# Nanobody substitutions against superoxide reductase

The target is superoxide reductase from Eubacteriales.

Target sequence: MTNGNMKKMRFYRCPACGNLLFSTDDADVTCCGAKLTNLVMHKPDEENALQIEHSDGEWYITAPHEMHREHYISFVAFLAGDTMIVKKQYPEWGLDVRLPYIRHGMLLWYCTRDGLFYQNI

Starting nanobody, numbered sequentially along the chain: EVQLQASGGGLVQAGGSLRLSCAASRSISDFRNVGWYRQAPGKQRELVASIFRRGRTVYPDSVKGRFAISRDNAENTVYLQMNSLKPEDTAVYYCNTLTADFRLFWGQGTQVTVSS

The predicted pose of the binder on its target:
């Protein structure tokens, strides 16, 4: 049986170039000449929590988090059913992400200082 | 279950000061964070200051050094001191909080208008 469950998704960040990489199951992943390790997902703390709203038929995601070049949220991902959506984020602007309103998904985000976080929504 | 009342807006000359207040209907001691946001017509809502439960603060470069967020747990109130105001600071200002159980609550906005 092939796995349709998005919970087997693996995430990687290259420390040399900053690329976000992912695989649908266990994999050997290399970037910039180095083998990457699967990122560990953490529950958010007070500084890394996102603000999640249902607004006009969408999930609307913002945060009180820093968004400076040295410390920011660099992507937000949403896993729902058989779909993954990734929204790249930029340090010059605050976090402002809109996603389809699909219940029972997993929100993931990467803080350049503190790593990968998740929250079921 | 949490009501936030934002107040203190008004009309002020450029270079002037205002202090905004965000009064909560219950204790704020366990709020994960409290933030102030602003939205001018035709623009996205943007963060202008946040304070976390342990006291760390965050400001975007556009207001750093001019705005200061502070918390008074005894009064269940968070303040935004805005100094050296510029016409670009004209907007509706909103406060919000994320509670210990990750629920988000917003106050109604208060208008700040800075004349040149």
């Amino acid at each position: 049986m092939t796995n349709g469950n998005m919970k087997k998704m693996r995430f990687y960040r290259c420390p040399a170039c900053g690329n976000l990489l992912f695989s649908t199951d266990d994999a050997d992943v290399t970037c910039c000449g180095a083998k990457l390790t699967n990122l560990v997902m953490h529950k958010p703390d007070e500084e890394n929590a996102l603000q999640i709203e249902h607004s006009d038929g969408e999930w609307y995601i913002t945060a009180p988090h820093e968004m400076h070049r040295e410390h920011y949220i660099s992507f937000v991902a949403f896993l729902a059913g058989d779909t993954m959506i990734v929204k790249k984020q930029y340090p010059e602007w605050g976090l402002d992400v809109r996603l389809p309103y699909i219940r029972h998904g997993m929100l993931l985000w990467y803080c350049t200082r503190d790593g990968l976080f998740y929250q079921n929504i | 279950e949490v009501q936030l009342q934002a107040s203190g807006g008004g009309l002020v000359q450029a270079g002037g000061s205002l202090r905004l207040s965000c009064a909560a209907s219950r204790s704020i001691s366990d709020f994960r964070n409290v933030g102030w946001y602003r939205q001018a017509p035709g623009k996205q809502r943007e963060l202008v200051a946040s304070i976390f439960r342990r006291g760390r603060t965050v400001y975007p470069d556009s207001v750093k050094g001019r705005f200061a967020i502070s918390r008074d747990n005894a009064e269940n109130t968070v303040y935004l001191q805005m100094n050296s105001l510029k016409p670009e600071d004209t907007a509706v200002y909103y406060c919000n909080t994320l509670t210990a159980d990750f629920r988000l609550f917003w106050g109604q906005g208060t208008q700040v208008t800075v004349s040149s």

All structures and binding changes here are computational predictions, not experimental observations.

## CDR2 and the target loops

In trial 1, the Phe52Lys and Val58His variant is predicted to engage the target far less strongly than the template, meaning the best design so far, which here is the starting nanobody. In the template, the CDR2 residue Phe52 rests against the target's Glu46, Glu47 and Pro64, and Val58 lies against the target's Glu66. The variant cannot be placed reliably, so its contacts are unknown. Lysine might seem suited to these glutamates, but its flexible chain may be a poor replacement for a broad ring.

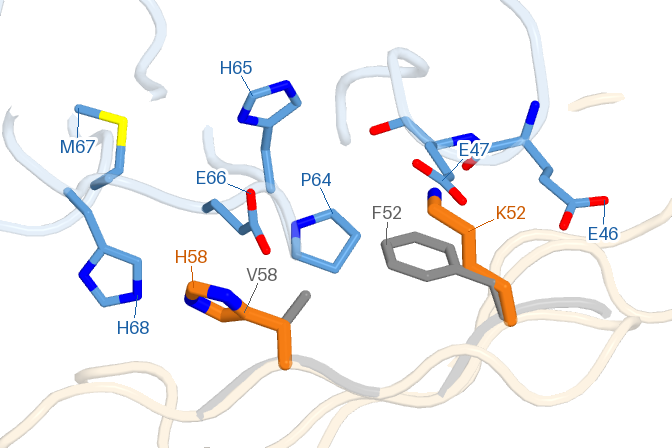
Phe52Lys and Val58His laid onto the template's pose near target Glu46, Glu47, Pro64 and Glu66, with old side chains in gray, new ones in orange and target residues in blue. Only one of the repeated predictions is pictured each time, with dashes for its possible hydrogen bonds; only those that persist from model to model count as bonds in the text.

Trial 2 makes Phe52Asp and Val58Thr, and the predicted grip on the target loosens sharply. Again no dependable binding geometry emerges. Threonine is close to valine in shape, whereas aspartate removes the ring and brings negative charge toward the target's Glu46 and Glu47. That makes position 52 the likelier cause, although the pair is not separated.

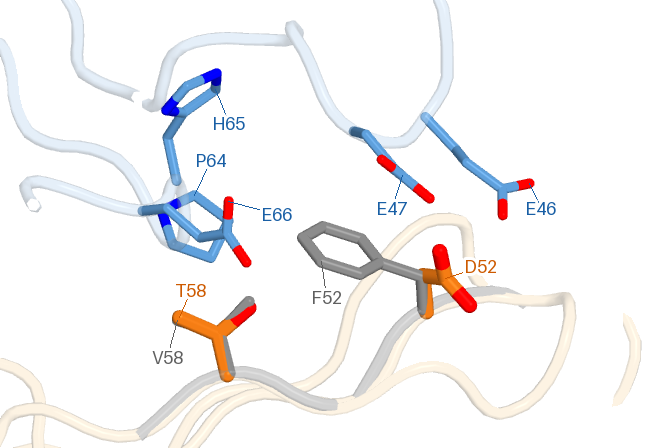
Phe52Asp and Val58Thr laid onto the template's pose near target Glu46, Glu47, Pro64 and Glu66.

## CDR1 and CDR2 around the target's Glu46

For Arg32Leu, Asn33Asp and Tyr59Phe in trial 3, the model expects binding to hold about level. In CDR1, Leu32 lies against the target's Glu46 as arginine did, and Asp33 keeps asparagine's contact with the target's Pro64. Position 59 in CDR2 only grazes the target's His68 with either ring. The binder's Arg54 gains a salt bridge to Glu46, while its Trp106 stops resting on the target's Glu53. These changes could be individually minor or could offset one another, and the template stays.

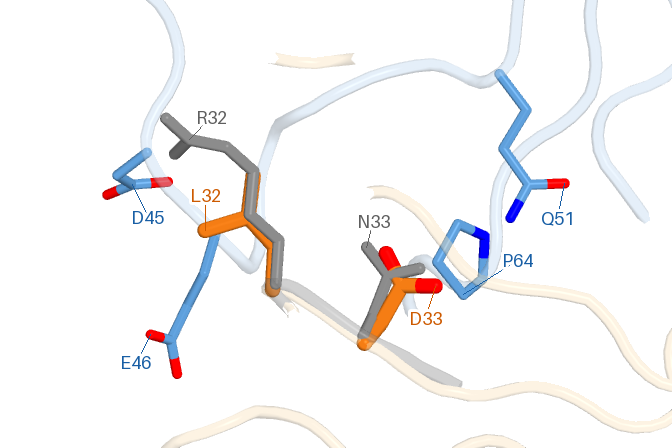
Asn33Asp and Arg32Leu with target Asp45, Glu46, Gln51 and Pro64.

Trial 4 combines Arg32Asn, Phe52Tyr and Leu98Val, and its predicted hold is neither firmer nor looser than the template's. Asn32 still meets the target's Glu46, and Tyr52 covers Glu46 and Glu47 but leaves Pro64. In CDR3, Val98 is as marginal to the target's Ala49 and Leu50 as leucine was. The binder's Arg54 again bridges to Glu46, while its Asn33 and Val58 lose contact with Pro64 and Glu66 respectively, and its Ser50 loses a hydrogen bond to the Pro64 backbone. Nothing is carried forward.

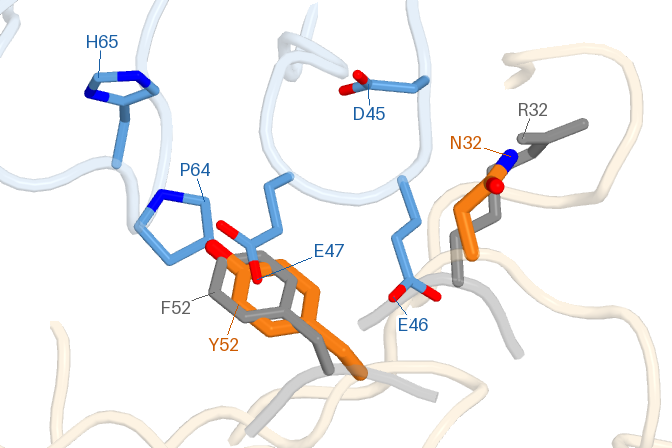
Phe52Tyr and Arg32Asn with target Glu46, Glu47 and Pro64.

In trial 5, Arg32Leu alone is expected to strengthen the complex, and it enters the template. Leucine keeps the contact with the target's Glu46, where arginine made no salt bridge despite its charge. The binder's Arg54 forms that bridge, and its Leu98 settles against the target's Ala49. Asn33, Ser50 and Val58 of the binder lose the same contacts as in trial 4.

A compact nonpolar side chain may suit the carbon stem of Glu46 while easing the crowding of positive charge nearby. The contacts do not fully explain the gain, however, since the Arg54 bridge also appears in trials 3 and 4. By comparison, Asn33Asp, Tyr59Phe or both seem to cancel leucine's benefit in trial 3.

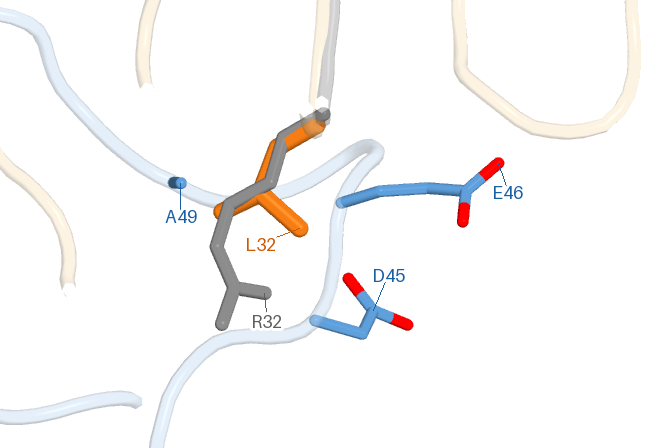
Arg32Leu with target Asp45, Glu46 and Ala49.

With Phe52Asn and Arg54His in trial 6, the binder is expected to bind much less tightly. Asn52 hardly reaches the target's Glu46 and Glu47 and no longer meets Pro64. His54 hydrogen-bonds to Glu46 but lacks arginine's salt bridge, backbone hydrogen bond and close packing. The binder's Ser50, Arg53 and Leu98 also lose contacts, suggesting that the disturbance spreads beyond the substituted positions.

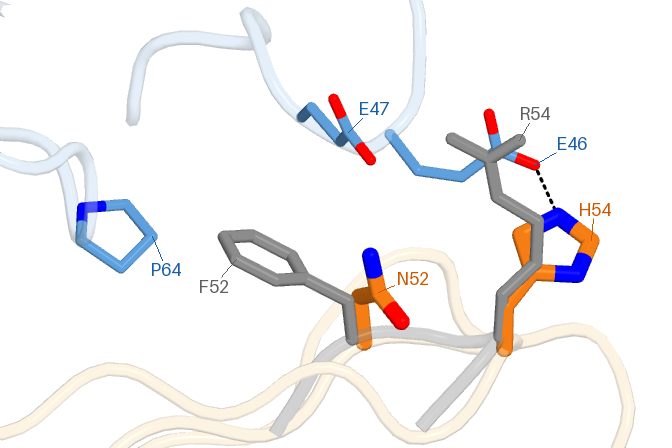
Phe52Asn and Arg54His with target Glu46, Glu47 and Pro64.

The Arg54Lys variant of trial 7 is predicted to engage the target about as strongly as the template does. Lys54 still lies against the target's Glu46 and hydrogen-bonds to it through its own backbone, but the salt bridge is gone. That bridge therefore appears dispensable. The template keeps arginine.

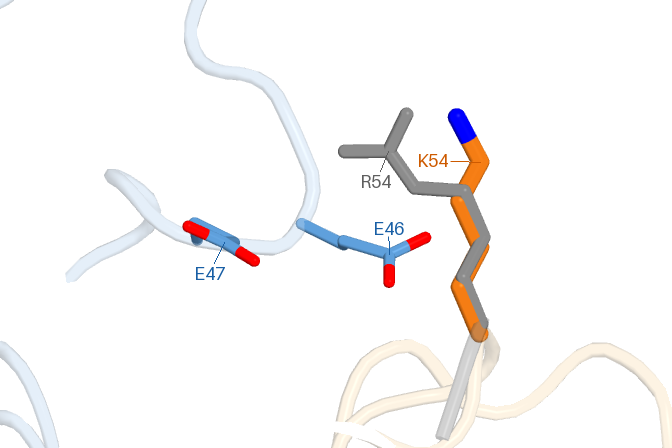
Arg54Lys with target Glu46 and Glu47.

In trial 8, with Phe52Tyr alone, the modelled grip neither tightens nor loosens. Tyrosine covers the target's Glu46, Glu47 and Pro64 just as phenylalanine does, and the backbone of the binder's Arg53 gives up a hydrogen bond to Glu46 at no evident net cost. The ring seems to be what counts, with the hydroxyl tolerated. The template keeps Phe52.

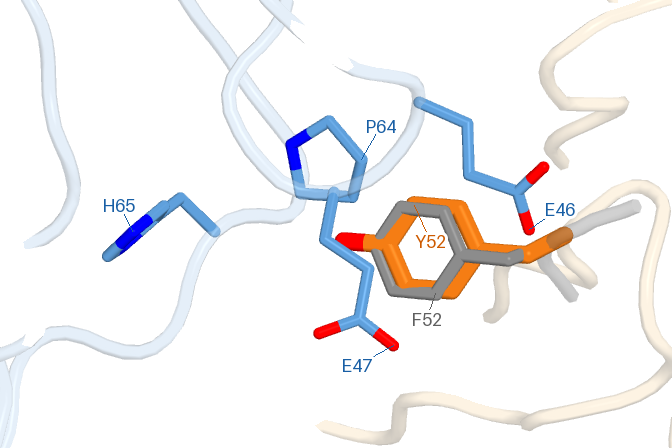
Phe52Tyr with target Glu46, Glu47, Pro64 and His65.

## The CDRs along the target's Pro44 to Ala49 loop

For Arg54Lys, Phe102Tyr and Arg103Lys in trial 9, the model expects binding to rise, and all three join the template. In CDR3, Tyr102 keeps phenylalanine's contacts with the target's Pro44, Ala49 and Gln119 and adds a hydrogen bond to the Pro44 backbone. Position 103 makes no lasting contact as either residue, and Lys54 behaves as in trial 7, where it was neutral. Tyr102 is thus a plausible source of the gain, but no variant separates it from Arg103Lys.

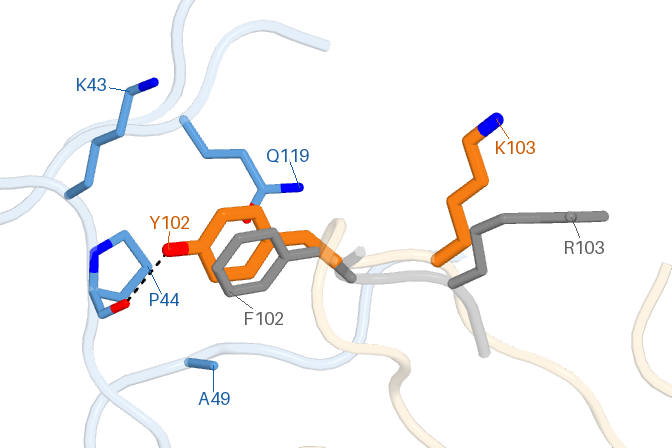
Phe102Tyr and Arg103Lys with target Lys43, Pro44, Ala49 and Gln119.

Trial 10 brings Phe52Tyr, Arg53Phe and Lys54Gln, and judged against the template its predicted hold is looser. Phe53 rests on the target's Glu46 but loses arginine's salt bridge and backbone hydrogen bond. Gln54 keeps lysine's contacts, and Tyr52 adds a hydrogen bond to the target's Pro64 backbone. New hydrogen bonds from the binder's Asn33, Gln44 and Ser50 are not enough to compensate, and its Arg56 no longer lies against the target's Glu47. Since Phe52Tyr was neutral alone, removing positive charge beside the target's acidic loop is a reasonable explanation, though positions 53 and 54 are not separated.

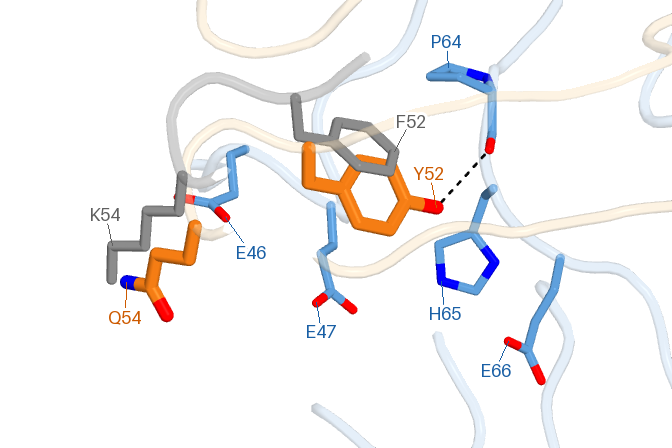
Phe52Tyr and Lys54Gln with target Glu46, Glu47 and Pro64.

In trial 11, Tyr102Ser is expected to weaken the complex. Tyrosine spans the target's Pro44, Ala49 and Gln119 and hydrogen-bonds to the Pro44 backbone, whereas serine makes no persistent contact. Both carry a hydroxyl, but serine is probably too short to deliver it or to cover this patch. Tyr102 stays.

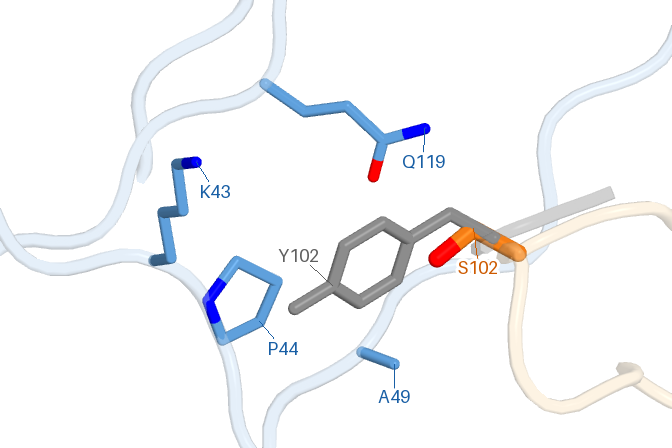
Tyr102Ser with target Pro44, Ala49 and Gln119.

With Lys54His in trial 12, the binder is expected to bind about as tightly. His54 preserves the backbone hydrogen bond to the target's Glu46, and it now lies against and hydrogen-bonds to both Glu46 and Glu47. The added contacts bring no predicted advantage, so lysine stays. Histidine's acceptability here also points to Phe52Asn as the main liability in trial 6, although the templates differ.

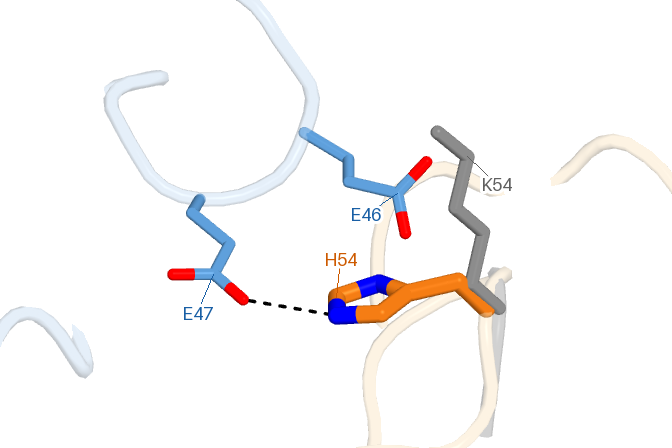
Lys54His with target Glu46 and Glu47.

The Leu32Phe and Phe52Tyr variant of trial 13 is predicted to engage the target as strongly as the template does. Phe32 reaches beyond the target's Glu46 to Asp45 and Ala49, and Tyr52 keeps the usual ring contacts. Meanwhile the binder's Arg53 loses its backbone hydrogen bond to Glu46, and its Arg56 stops lying against Glu47. Position 32 evidently has room for a larger nonpolar group, but this pair offers no net gain and is not kept.

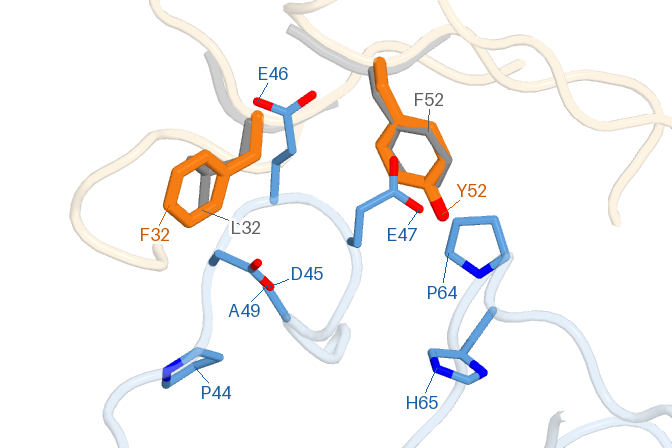
Phe52Tyr and Leu32Phe with target Asp45, Glu46, Glu47, Ala49 and Pro64.

## Around the target's Ala49, Gln51 and Pro64

Trial 14 makes Asn33Gln and Val58Leu, and the predicted grip tightens, so both enter the template. Each adds one carbon to a side chain that was only skimming the target. Gln33 hydrogen-bonds to the backbone of the target's Glu46 and Ala49 and to Gln51, and it rests against Pro64. Leu58 extends across the target's Pro64, His65 and Glu66. The binder's Arg53 trades its backbone hydrogen bond for closer packing against Glu46.

Extra reach with unchanged chemistry seems to let an amide find polar partners and a hydrocarbon cover a loop surface. Neither substitution is tested alone, so the credit belongs to the pair.

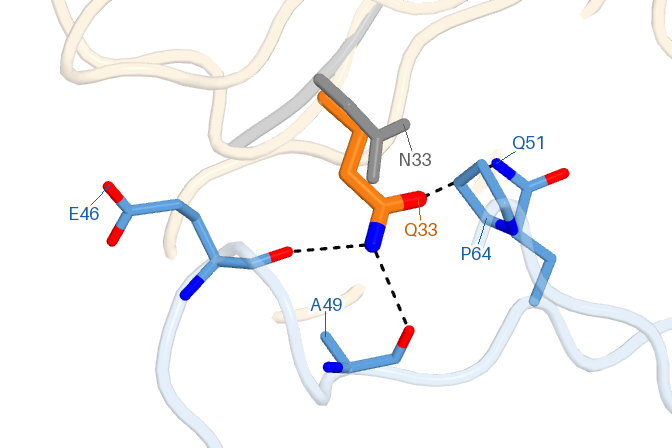
Asn33Gln with target Glu46, Ala49, Gln51 and Pro64.

For Leu98Glu in trial 15, the model expects binding to fall. Leucine sits against the target's Ala49, while glutamate only brushes Ala49, Leu50 and Gln51. The binder's Gln33 loses its hydrogen bonds to the target backbone, and its Ser50 leaves Pro64. A carboxylate probably fits poorly beside this nonpolar spot and unsettles its neighbours, which is consistent with the tolerance of valine in trial 4. Leu98 stays.

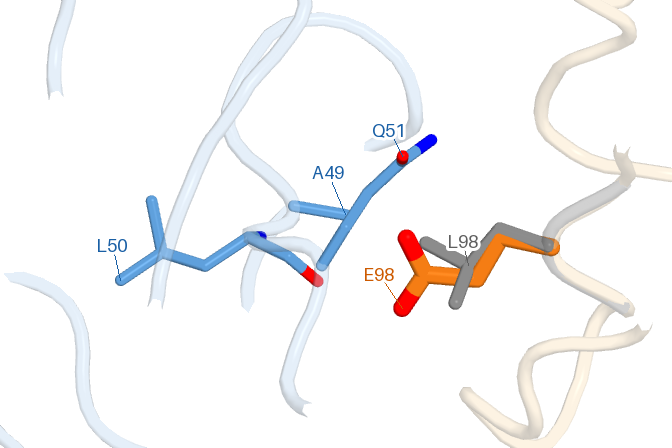
Leu98Glu with target Ala49, Leu50 and Gln51.

## The target's Glu46 and Glu47, and the Pro44 patch

Trial 16 pairs Leu32Val with Phe52Pro, and its predicted hold is far looser than the template's. Val32 still touches the target's Glu46, but Pro52 keeps none of the ring's contacts. The binder's Lys54 no longer lies against Glu46, and its Arg56 loses both packing and a salt bridge with the target's Glu47. Proline removes the aromatic surface and constrains the backbone, so it may displace much of CDR2, making it the likelier cause of the two.

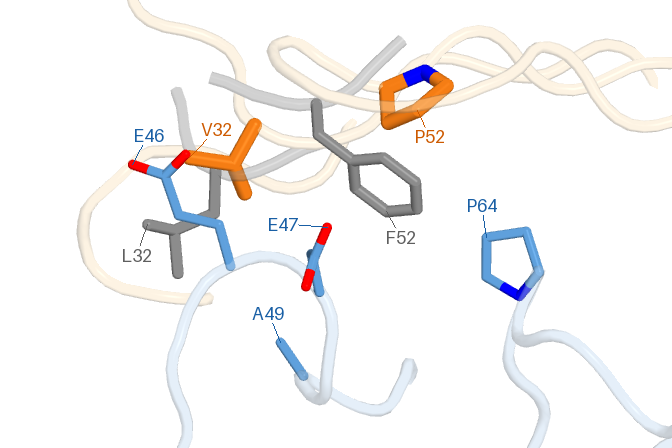
Phe52Pro and Leu32Val with target Glu46, Glu47, Ala49 and Pro64.

In trial 17, Leu32Arg and Lys54Glu are expected to weaken the complex greatly. Both template residues lie against the target's Glu46, and the variant has no trustworthy placement from which to read new contacts. Restoring Arg32 undoes an earlier gain, yet the starting design keeps a defined interface with it. Repulsion between the binder's Glu54 and the target's Glu46 and Glu47 is therefore the more likely reason for so large a loss.

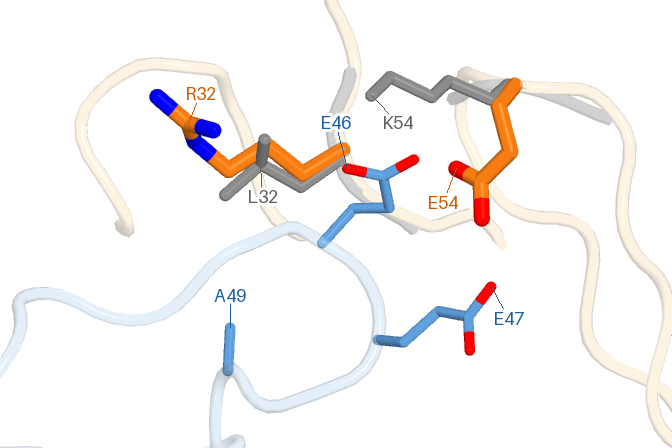
Lys54Glu and Leu32Arg laid onto the template's pose near target Glu46, Glu47 and Ala49.

With Tyr102Leu in trial 18, the binder is expected to bind about as tightly, and the template is unchanged. Leucine retains contact with the target's Pro44 and Gln119 while giving up Ala49 and the hydrogen bond to the Pro44 backbone. Set beside serine in trial 11, this suggests that nonpolar bulk matters more than the hydroxyl. It also cautions against attributing trial 9's gain to that hydrogen bond alone.

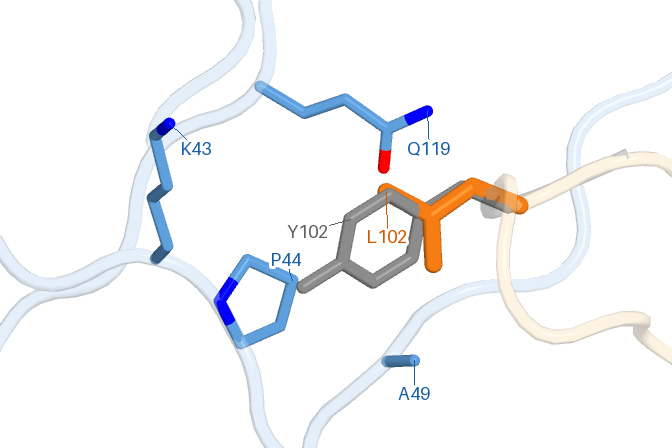
Tyr102Leu with target Pro44, Ala49 and Gln119.

## What the target wants from a binder

The best design is the template from trial 14, carrying Arg32Leu, Asn33Gln, Arg54Lys, Val58Leu, Phe102Tyr and Arg103Lys. It is predicted to bind far better than the starting nanobody, with a confidently modelled interface.

Final sequence: EVQLQASGGGLVQAGGSLRLSCAASRSISDFLQVGWYRQAPGKQRELVASIFRKGRTLYPDSVKGRFAISRDNAENTVYLQMNSLKPEDTAVYYCNTLTADYKLFWGQGTQVTVSS

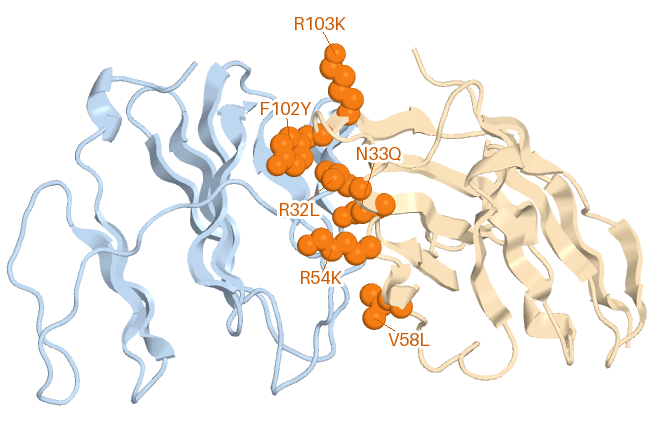
The whole final complex, with the target in pale blue, the binder in pale orange and the side chains that differ from the start as orange spheres.

The predictions favor phenylalanine or tyrosine at binder position 52, spanning the target's Glu46, Glu47 and Pro64. Around that ring they favor positive charge, with the binder's Arg53 and Arg56 pairing with the target's Glu46, Glu47 and Glu66. Position 54 accepts arginine, lysine or histidine and needs no salt bridge of its own.

They also favor nonpolar cover on the target's loops: leucine at binder position 32 against Glu46, leucine at 98 against Ala49, and a bulky residue such as tyrosine or leucine at 102 over Pro44 and Gln119. The binder's Gln33 and Leu58 are favored as a pair, supplying hydrogen bonds around the target's Ala49 and cover from Pro64 to Glu66. The target's strand residues Gln51 and Glu53 are met by the binder's Tyr37, Arg45, Asn96 and Leu104, none of which is varied here.

The predictions argue against serine at binder position 102, glutamate at 98 and, less directly, glutamate at 54 or removing the positive charges at 53 and 54 together. Above all, they argue against losing the ring at 52: each such variant carries a second substitution, but every one is predicted to bind far more weakly.